The binder covered a mostly helical patch on the sulfur reduction protein DsrE from Chloroflexota, where nonpolar side chains lay among charged and polar ones. Every structure and binding outcome here is a prediction, with no measured affinity behind it.

Target: MSEAYKVIFHLDDYNSKRMGLTFSNIVNLFDDMSDENLEVELLVNGPAVKAFTKSNMHVLERVQQLAALGVDILLCRNALRVHGILHKDLPAEVEVVSSGVGWLVRRQAEDWIYIRP

Starting minibinder: SEERKRRRVEELLRVLERFLREEKDEENLRVMGVILRNGRRVLPSAELRRLLEEIEEAARRGETERVWEVYREFLAKVKEARRRQ

A model of the two together, with the target as the first chain:
């Protein structure tokens, strides 16, 4: 299997404009590079985690679309704790990582392309 | 892994069902097209991939009854494949 393009998107702000742009950029990436092997992650930390609950129907729809594309959606545990978001509040499609910043450091050391829309 | 692929198929079905029930506009149709084209990669058979292609094509042409007809066949085939696991 040929080597994949490895891309990590970073969403760290509770802002509908930033979130919309991030979702659009990811979809556009898959559209533009449809013949390539892509490994795509979306890392969510800071206040942005507040949007990623299953009761937020608009964001839930986007999460499910990204999951259907094979995107790993990763939420920072520390940010979830700070904002009082419980595991039961999360969509089934997301995963939790112990530290968002630590994850970003490791991925960049592994030559993942970093995009902060 | 086979569990990860099965989960991807479930996610694809969920998104597709929502799409079929909603009004179609150009952006919604475009996003679904991207999802369907990418989703063919995780399907276990050429038959299932062809059915997804037919769904996408019929949706682009606005053939709503055709889309549902092909979707029902697709869903039946996915269920059939799962019974063998």
């Amino acid at each position: 299997m040929s080597e994949a393009y490895k891309v990590i998107f970073h969403l760290d702000d509770y802002n509908s404009k930033r979130m919309g742009l991030t979702f659009s950029n990811i979809v556009n990436l898959f559209d533009d590079m449809s013949d390539e092997n892509l490994e795509v992650e979306l890392l969510v930390n800071g206040p942005a985690v507040k949007a990623f609950t299953k009761s937020n129907m608009h964001v839930l729809e986007r999460v499910q679309q990204l999951a259907a594309l094979g995107v790993d959606i990763l939420l920072c545990r520390n940010a979830l704790r700070v904002h009082g978001i419980l595991h039961k509040d999360l969509p089934a499609e997301v995963e939790v990582v112990s530290s968002g910043v630590g994850w970003l450091v490791r991925r960049q050391a592994e030559d993942w392309i970093y995009i902060r829309p | 892994s086979e569990e990860r692929k099965r989960r991807r198929v479930e996610e694809l079905l969920r998104v597709l069902e929502r799409f079929l029930r909603e009004e179609k506009d150009e952006e919604n149709l475009r996003v679904m097209g991207v999802i369907l084209r990418n989703g063919r990669r995780v399907l276990p058979s050429a038959e299932l991939r062809r059915l997804l292609e037919e769904i996408e094509e019929a949706a682009r042409r606005g053939e709503t009854e055709r889309v549902w007809e092909v979707y029902r066949e697709f869903l039946a085939k996915v269920k059939e494949a799962r019974r063998r696991q």

Substitutions are always in the binder, and their contact partners are in the target. Each mutant was compared with the baseline, the best design so far.

Arg8Lys, Arg18Asn and Arg41Asp replaced arginines that touched, respectively, the target's Ala68 to Gly70, its Glu61 and Gln64, and its Ser34 and Glu36 backbone. Predicted binding was weaker. Lys8 kept a backbone hydrogen bond to Ala68 but lost the packing, and the other two let go, which together probably explained the drop.

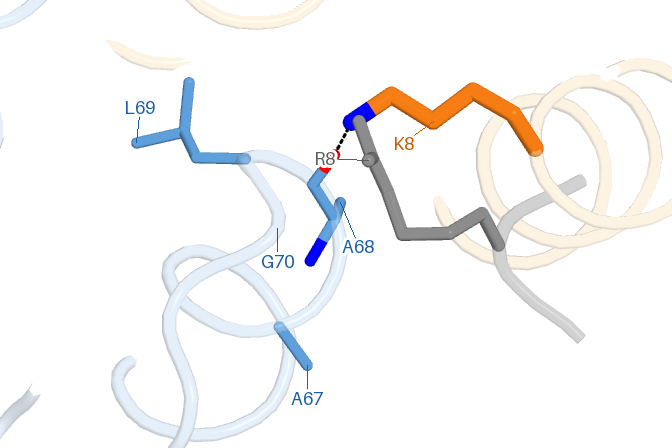
Arg8Lys beside target Ala68 to Gly70, with the old side chain gray, the new one orange and the target blue. In every panel, a dashed line is a polar contact in that particular model; the discussion ignores those that don't recur across predictions.

Arg14Gln, Val34Asp and Asn38Ile changed a salt bridge to Glu93, a valine resting on Val27, Phe30 and Asp31, and an asparagine against Phe30 and Leu69. This was a far poorer predicted binder, with no reliable placement on the target. Aspartate plausibly suited neither the nonpolar patch nor the target's acidic Asp31.

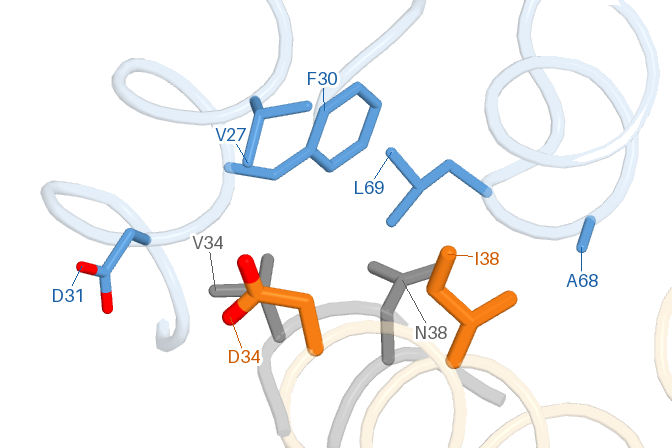
Val34Asp and Asn38Ile, overlaid on the earlier pose, near target Phe30, Asp31 and Leu69.

Arg8Lys returned with Arg30Leu and Val31Ala. Arg8 had touched Ala68 to Gly70, Arg30 had bonded to the target's Asn28 and Asp31, and Val31 had leaned on Gln65. Predicted binding was much weaker, and the docking was uncertain. Losing polar bonds and packing together may have unseated helix 2.

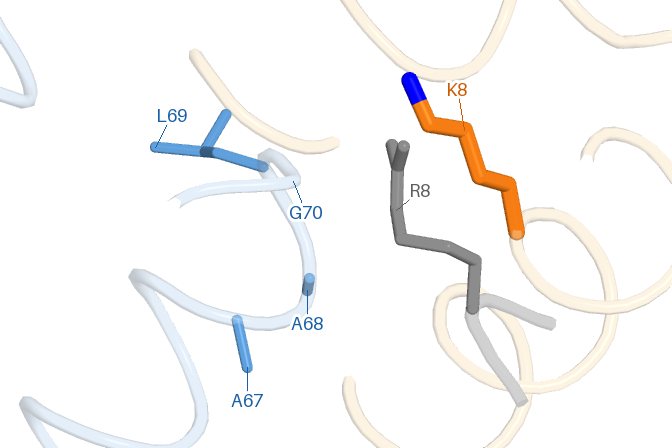
Arg8Lys near target Ala67 to Gly70.

Arg8Ile, Glu11Ala and Leu12Ile reworked helix 1, where Arg8 met Ala68 to Gly70, Glu11 lay on Ala67 and Ala68, and Leu12 grazed Ala68. Predicted binding was stronger, and this became the baseline. Ile8 covered Gly70, Ala11 kept both alanines, and Ile12 settled onto Ala68, while binder Asn28 gained hydrogen bonds to Glu61 and Arg62. Compact nonpolar groups probably matched this alanine and glycine surface better.

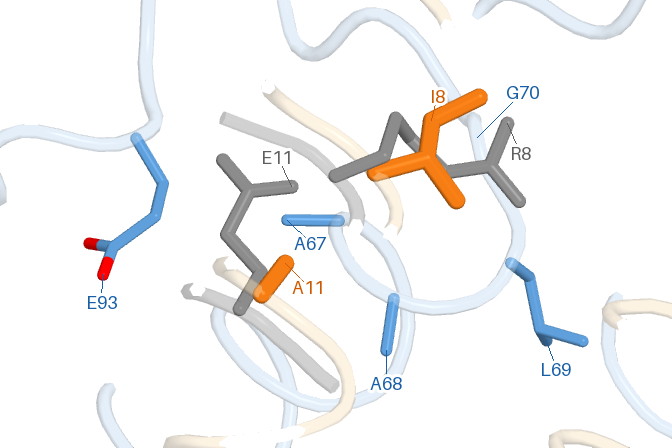
Arg8Ile and Glu11Ala with target Ala67, Ala68 and Gly70.

Ala11Leu, Asn38Leu and Arg40Gln altered that new alanine, an asparagine now also bonded to the Leu69 backbone, and an unengaged arginine. The result was a much poorer predicted binder. Leu11 reached Glu93, Leu38 traded Leu69 for Ser34, and Ile12 left Ala68, suggesting both crowding and a lost anchor.

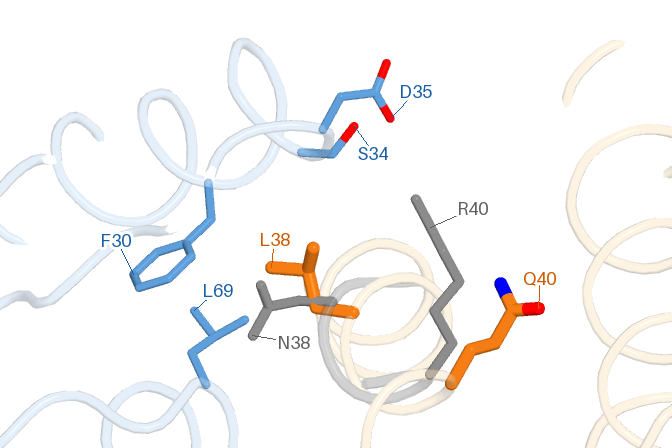
Asn38Leu and Arg40Gln with target Phe30, Ser34, Asp35 and Leu69.

Ala11Ile, Glu27Tyr and Val34Met enlarged residues that sat on the alanine pair, brushed Arg62 and filled the Val27/Phe30 patch, respectively. Predicted binding was far weaker. Ile11 added Glu93, Tyr27 lay against Arg62 and Met34 kept its partners, but Asn38 lost Phe30. The added bulk may have displaced neighbors.

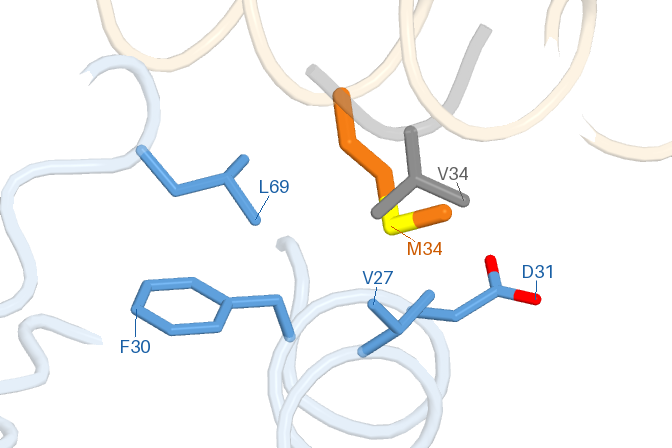
Val34Met against target Val27, Phe30 and Asp31.

Next came Arg4Lys, Ile35Phe and Arg40Lys. Arg4 had held Asp72 and the Gly70 backbone, Ile35 had nestled against Gln65, Ala68 and Leu69, and Arg40 had been free. This mutant was a far poorer predicted binder. Lys4 kept only the Asp72 salt bridge, Phe35 lost Ala68, and binder Asn28 lost its hydrogen bonds, perhaps because the ring shifted helix 2.

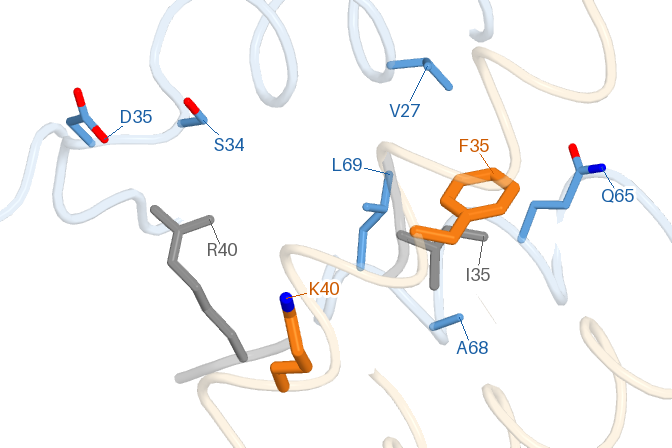
Ile35Phe and Arg40Lys with target Asp35, Gln65, Ala68 and Leu69.

Among Arg21Glu, Arg41Lys and Ile55Ala, only position 41 had a steady contact, with the Ser34 and Glu36 backbone. The mutant was a better predicted binder, and all three substitutions were kept. Lys41 preserved those bonds, Glu27 formed a salt bridge to Arg62, and Asn38 moved its hydrogen bond from Leu69 to Phe30. No single substitution could be credited.

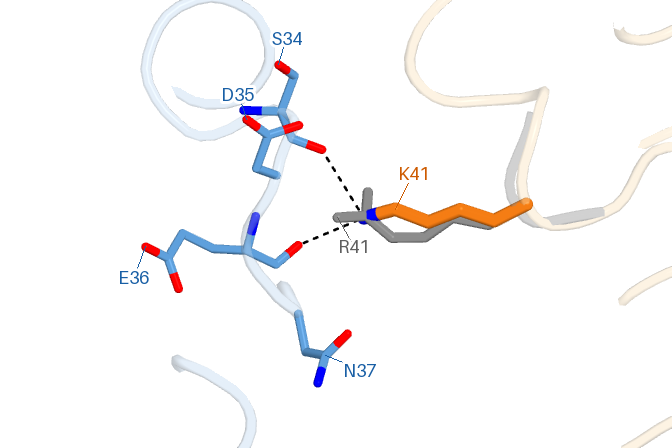
Arg41Lys beside target Ser34 to Asn37.

Ala11Glu, Asn28Trp and Val34Gln changed the residue on the alanine pair, the one hydrogen-bonded to Glu61, Arg62 and Gln65, and the one on Val27 and Phe30. Predicted binding became much weaker. Glu11 approached the like-charged Glu93, Trp28 merely rested on Glu61, and Gln34 bonded to Val27 and Asp31 but left Phe30. Those new bonds apparently could not cover the losses.

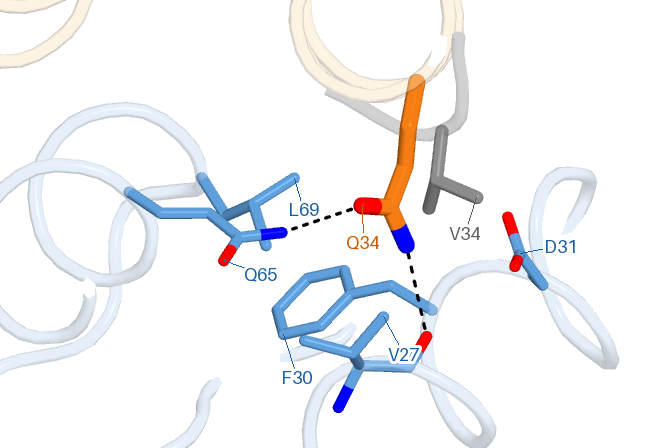
Val34Gln among target Val27, Phe30, Asp31 and Leu69.

Ala11Glu, Ile12Leu and Ile35Met each replaced a residue touching Ala68. A far poorer predicted binder resulted. Leu12 still reached Ala68, but Met35 did not, and Glu11 again neared Glu93. Repulsion and a looser fit were the likely costs.

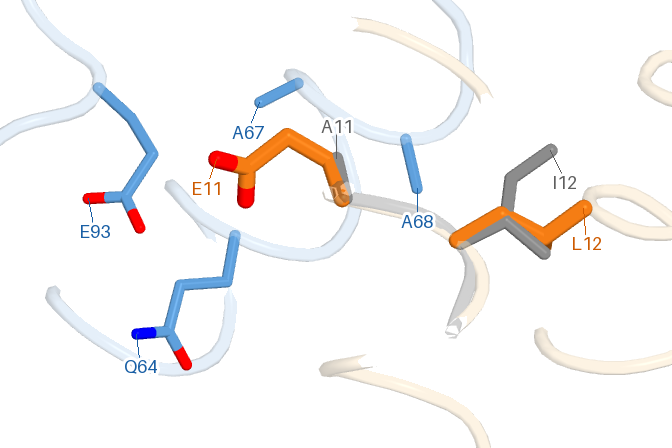
Ala11Glu and Ile12Leu with target Ala67, Ala68 and Glu93.

Asn28Glu, Arg30Lys and Arg37Val altered the bonds around Glu61, the links to target Asn28 and Asp31, and a contact with Ser34. Predicted binding was far weaker, with no dependable arrangement of the complex. Glutamate cannot donate hydrogen bonds as asparagine does, and Glu61 may have repelled it.

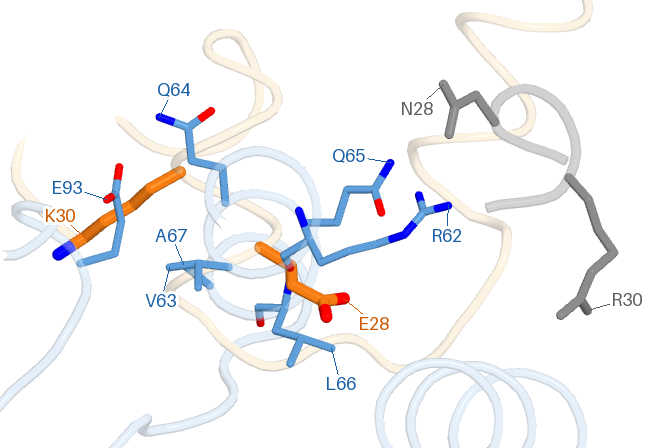
Asn28Glu and Arg30Lys, overlaid on the earlier pose, with target Arg62 to Ala67.

Ile35Asp, Arg37Phe and Lys41Asn replaced the isoleucine on Ala68 and Leu69 and two residues touching the Ser34 loop. This was a much poorer predicted binder that could not be placed with confidence. Burying a carboxylate against nonpolar residues was a likely penalty.

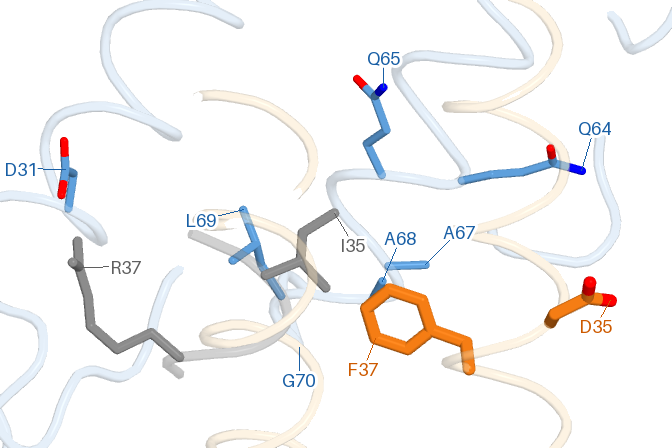
Ile35Asp and Arg37Phe, overlaid on the earlier pose, near target Asp31, Gln65, Ala68 and Leu69.

Arg4Asn, Glu27Tyr and Lys41Glu changed the salt bridge partners of Asp72 and Arg62 and the lysine on the Ser34 loop. Predicted binding was about the same, so the baseline stayed. Asn4 and Glu41 disengaged, Tyr27 rested on Arg62, and Asn38 regained Leu69. These edge contacts seemed dispensable, or were compensated.

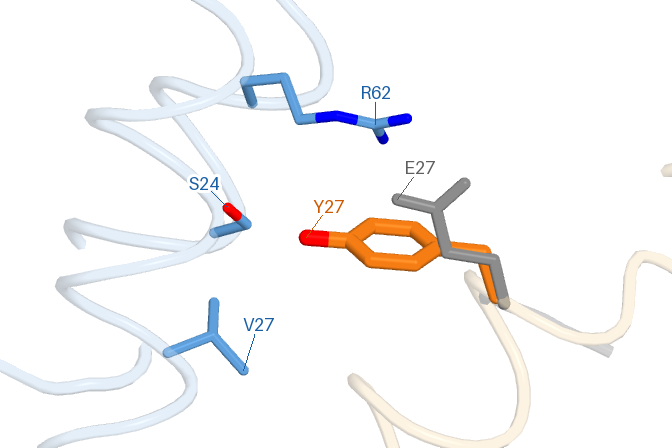
Glu27Tyr near target Ser24, Val27 and Arg62.

Ile8Val, Glu27Leu and Lys41Arg affected contacts with Gly70, Arg62 and the Ser34 loop. Predicted binding hardly moved, and none was kept. Val8 and Leu27 only skimmed the target while Arg41 held the loop, again suggesting that the Arg62 salt bridge mattered little.

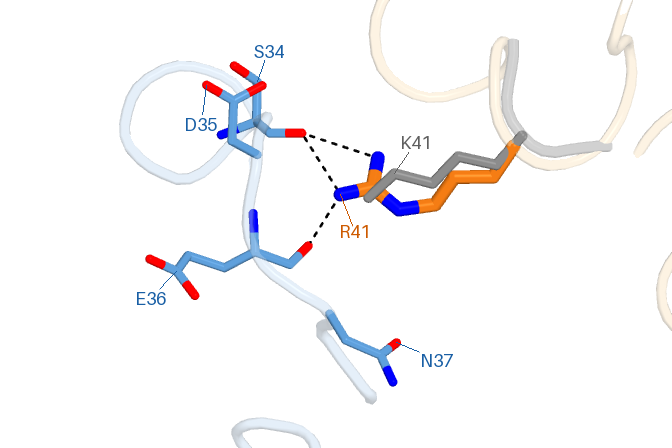
Lys41Arg beside target Ser34 to Asn37.

Thr64Ile, Trp68Lys and Phe74Tyr fell in helix 4, at positions without lasting target contact. Predicted binding was stronger, making this the baseline. The new residues also stayed off the target, while Asn38 returned to Leu69 and Glu27 lost its salt bridge. The contacts did not clearly explain the gain.

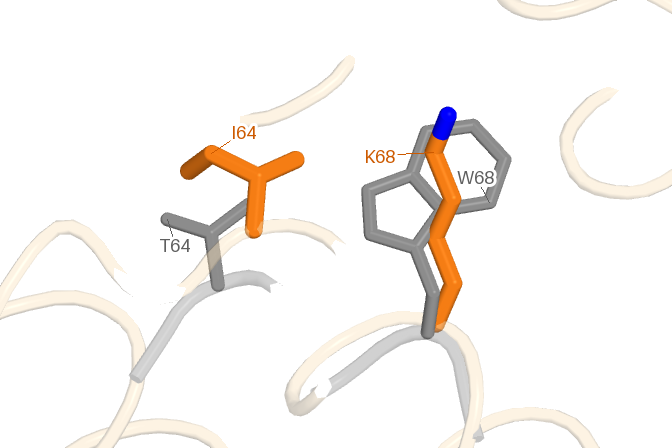
Thr64Ile and Trp68Lys, with no target residue close enough to draw.

Ile12Tyr, Val15Phe and Val34Lys replaced branched residues lying on Ala68, on Gln64 and Gln65, and on the Val27/Phe30 patch. Predicted binding was much weaker, and no convincing pose emerged. The rings may have been too large, and lysine too polar for the patch.

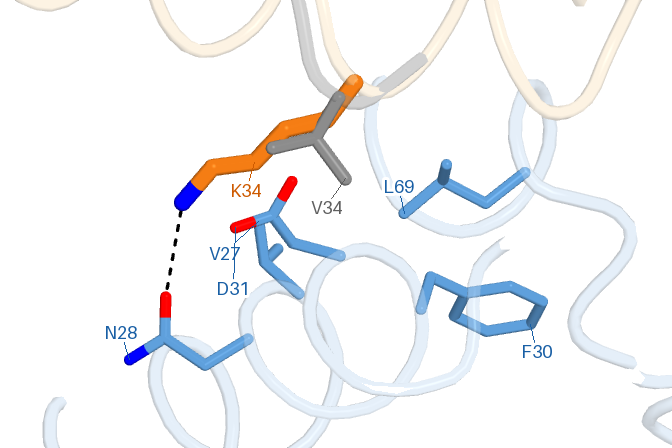
Val34Lys, overlaid on the earlier pose, near target Val27, Phe30 and Asp31.

Ala11Asn, Lys24Pro and Tyr74Phe changed the residue on the alanine pair, a loop lysine paired with Glu61, and a noncontacting tyrosine. Predicted binding was essentially unchanged, and the baseline stood. Asn11 kept both alanines, probably being small enough to fit, while Pro24 gave up the salt bridge.

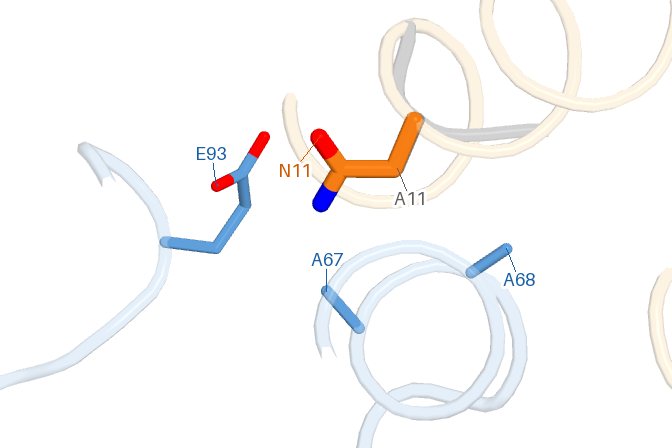
Ala11Asn with target Ala67, Ala68 and Glu93.

The best design, a far better predicted binder than the start, had a confidently modelled interface and carried Arg8Ile, Glu11Ala, Leu12Ile, Arg21Glu, Arg41Lys, Ile55Ala, Thr64Ile, Trp68Lys and Phe74Tyr.

Final sequence: SEERKRRIVEAILRVLERFLEEEKDEENLRVMGVILRNGRKVLPSAELRRLLEEAEEAARRGEIERVKEVYREYLAKVKEARRRQ

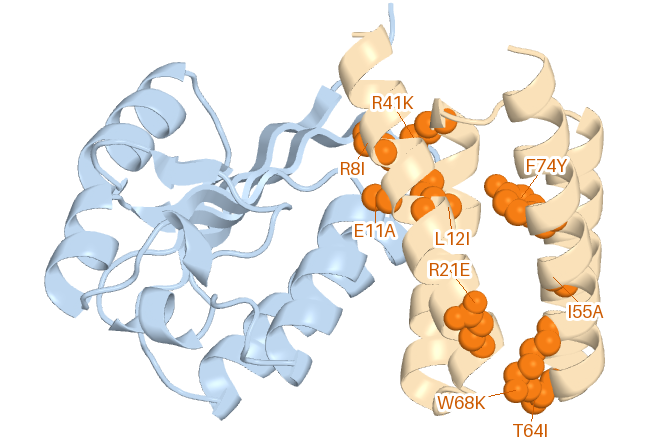
The final complex, with the target pale blue, the binder pale orange and side chains changed from the start as orange spheres.

Because substitutions came in groups, the lessons for single positions are inferences. The predictions favored compact nonpolar binder residues at the center: Ile8, Ala11, Ile12 and Val15 along the target's Gln64 to Gly70, and Val31, Val34 and Ile35 over its Val27, Phe30 and Leu69. Around them, they favored polar partners, with binder Asn28 bonding to Glu61, Arg62 and Gln65, Arg30 pairing with Asp31, and Asn38 reaching the target backbone. Binder positions 4, 24, 27 and 41 looked more forgiving. The predictions argued against extra bulk or charge at 34 and 35, large or acidic residues at 11 and 28, and aromatic rings at 12 and 15.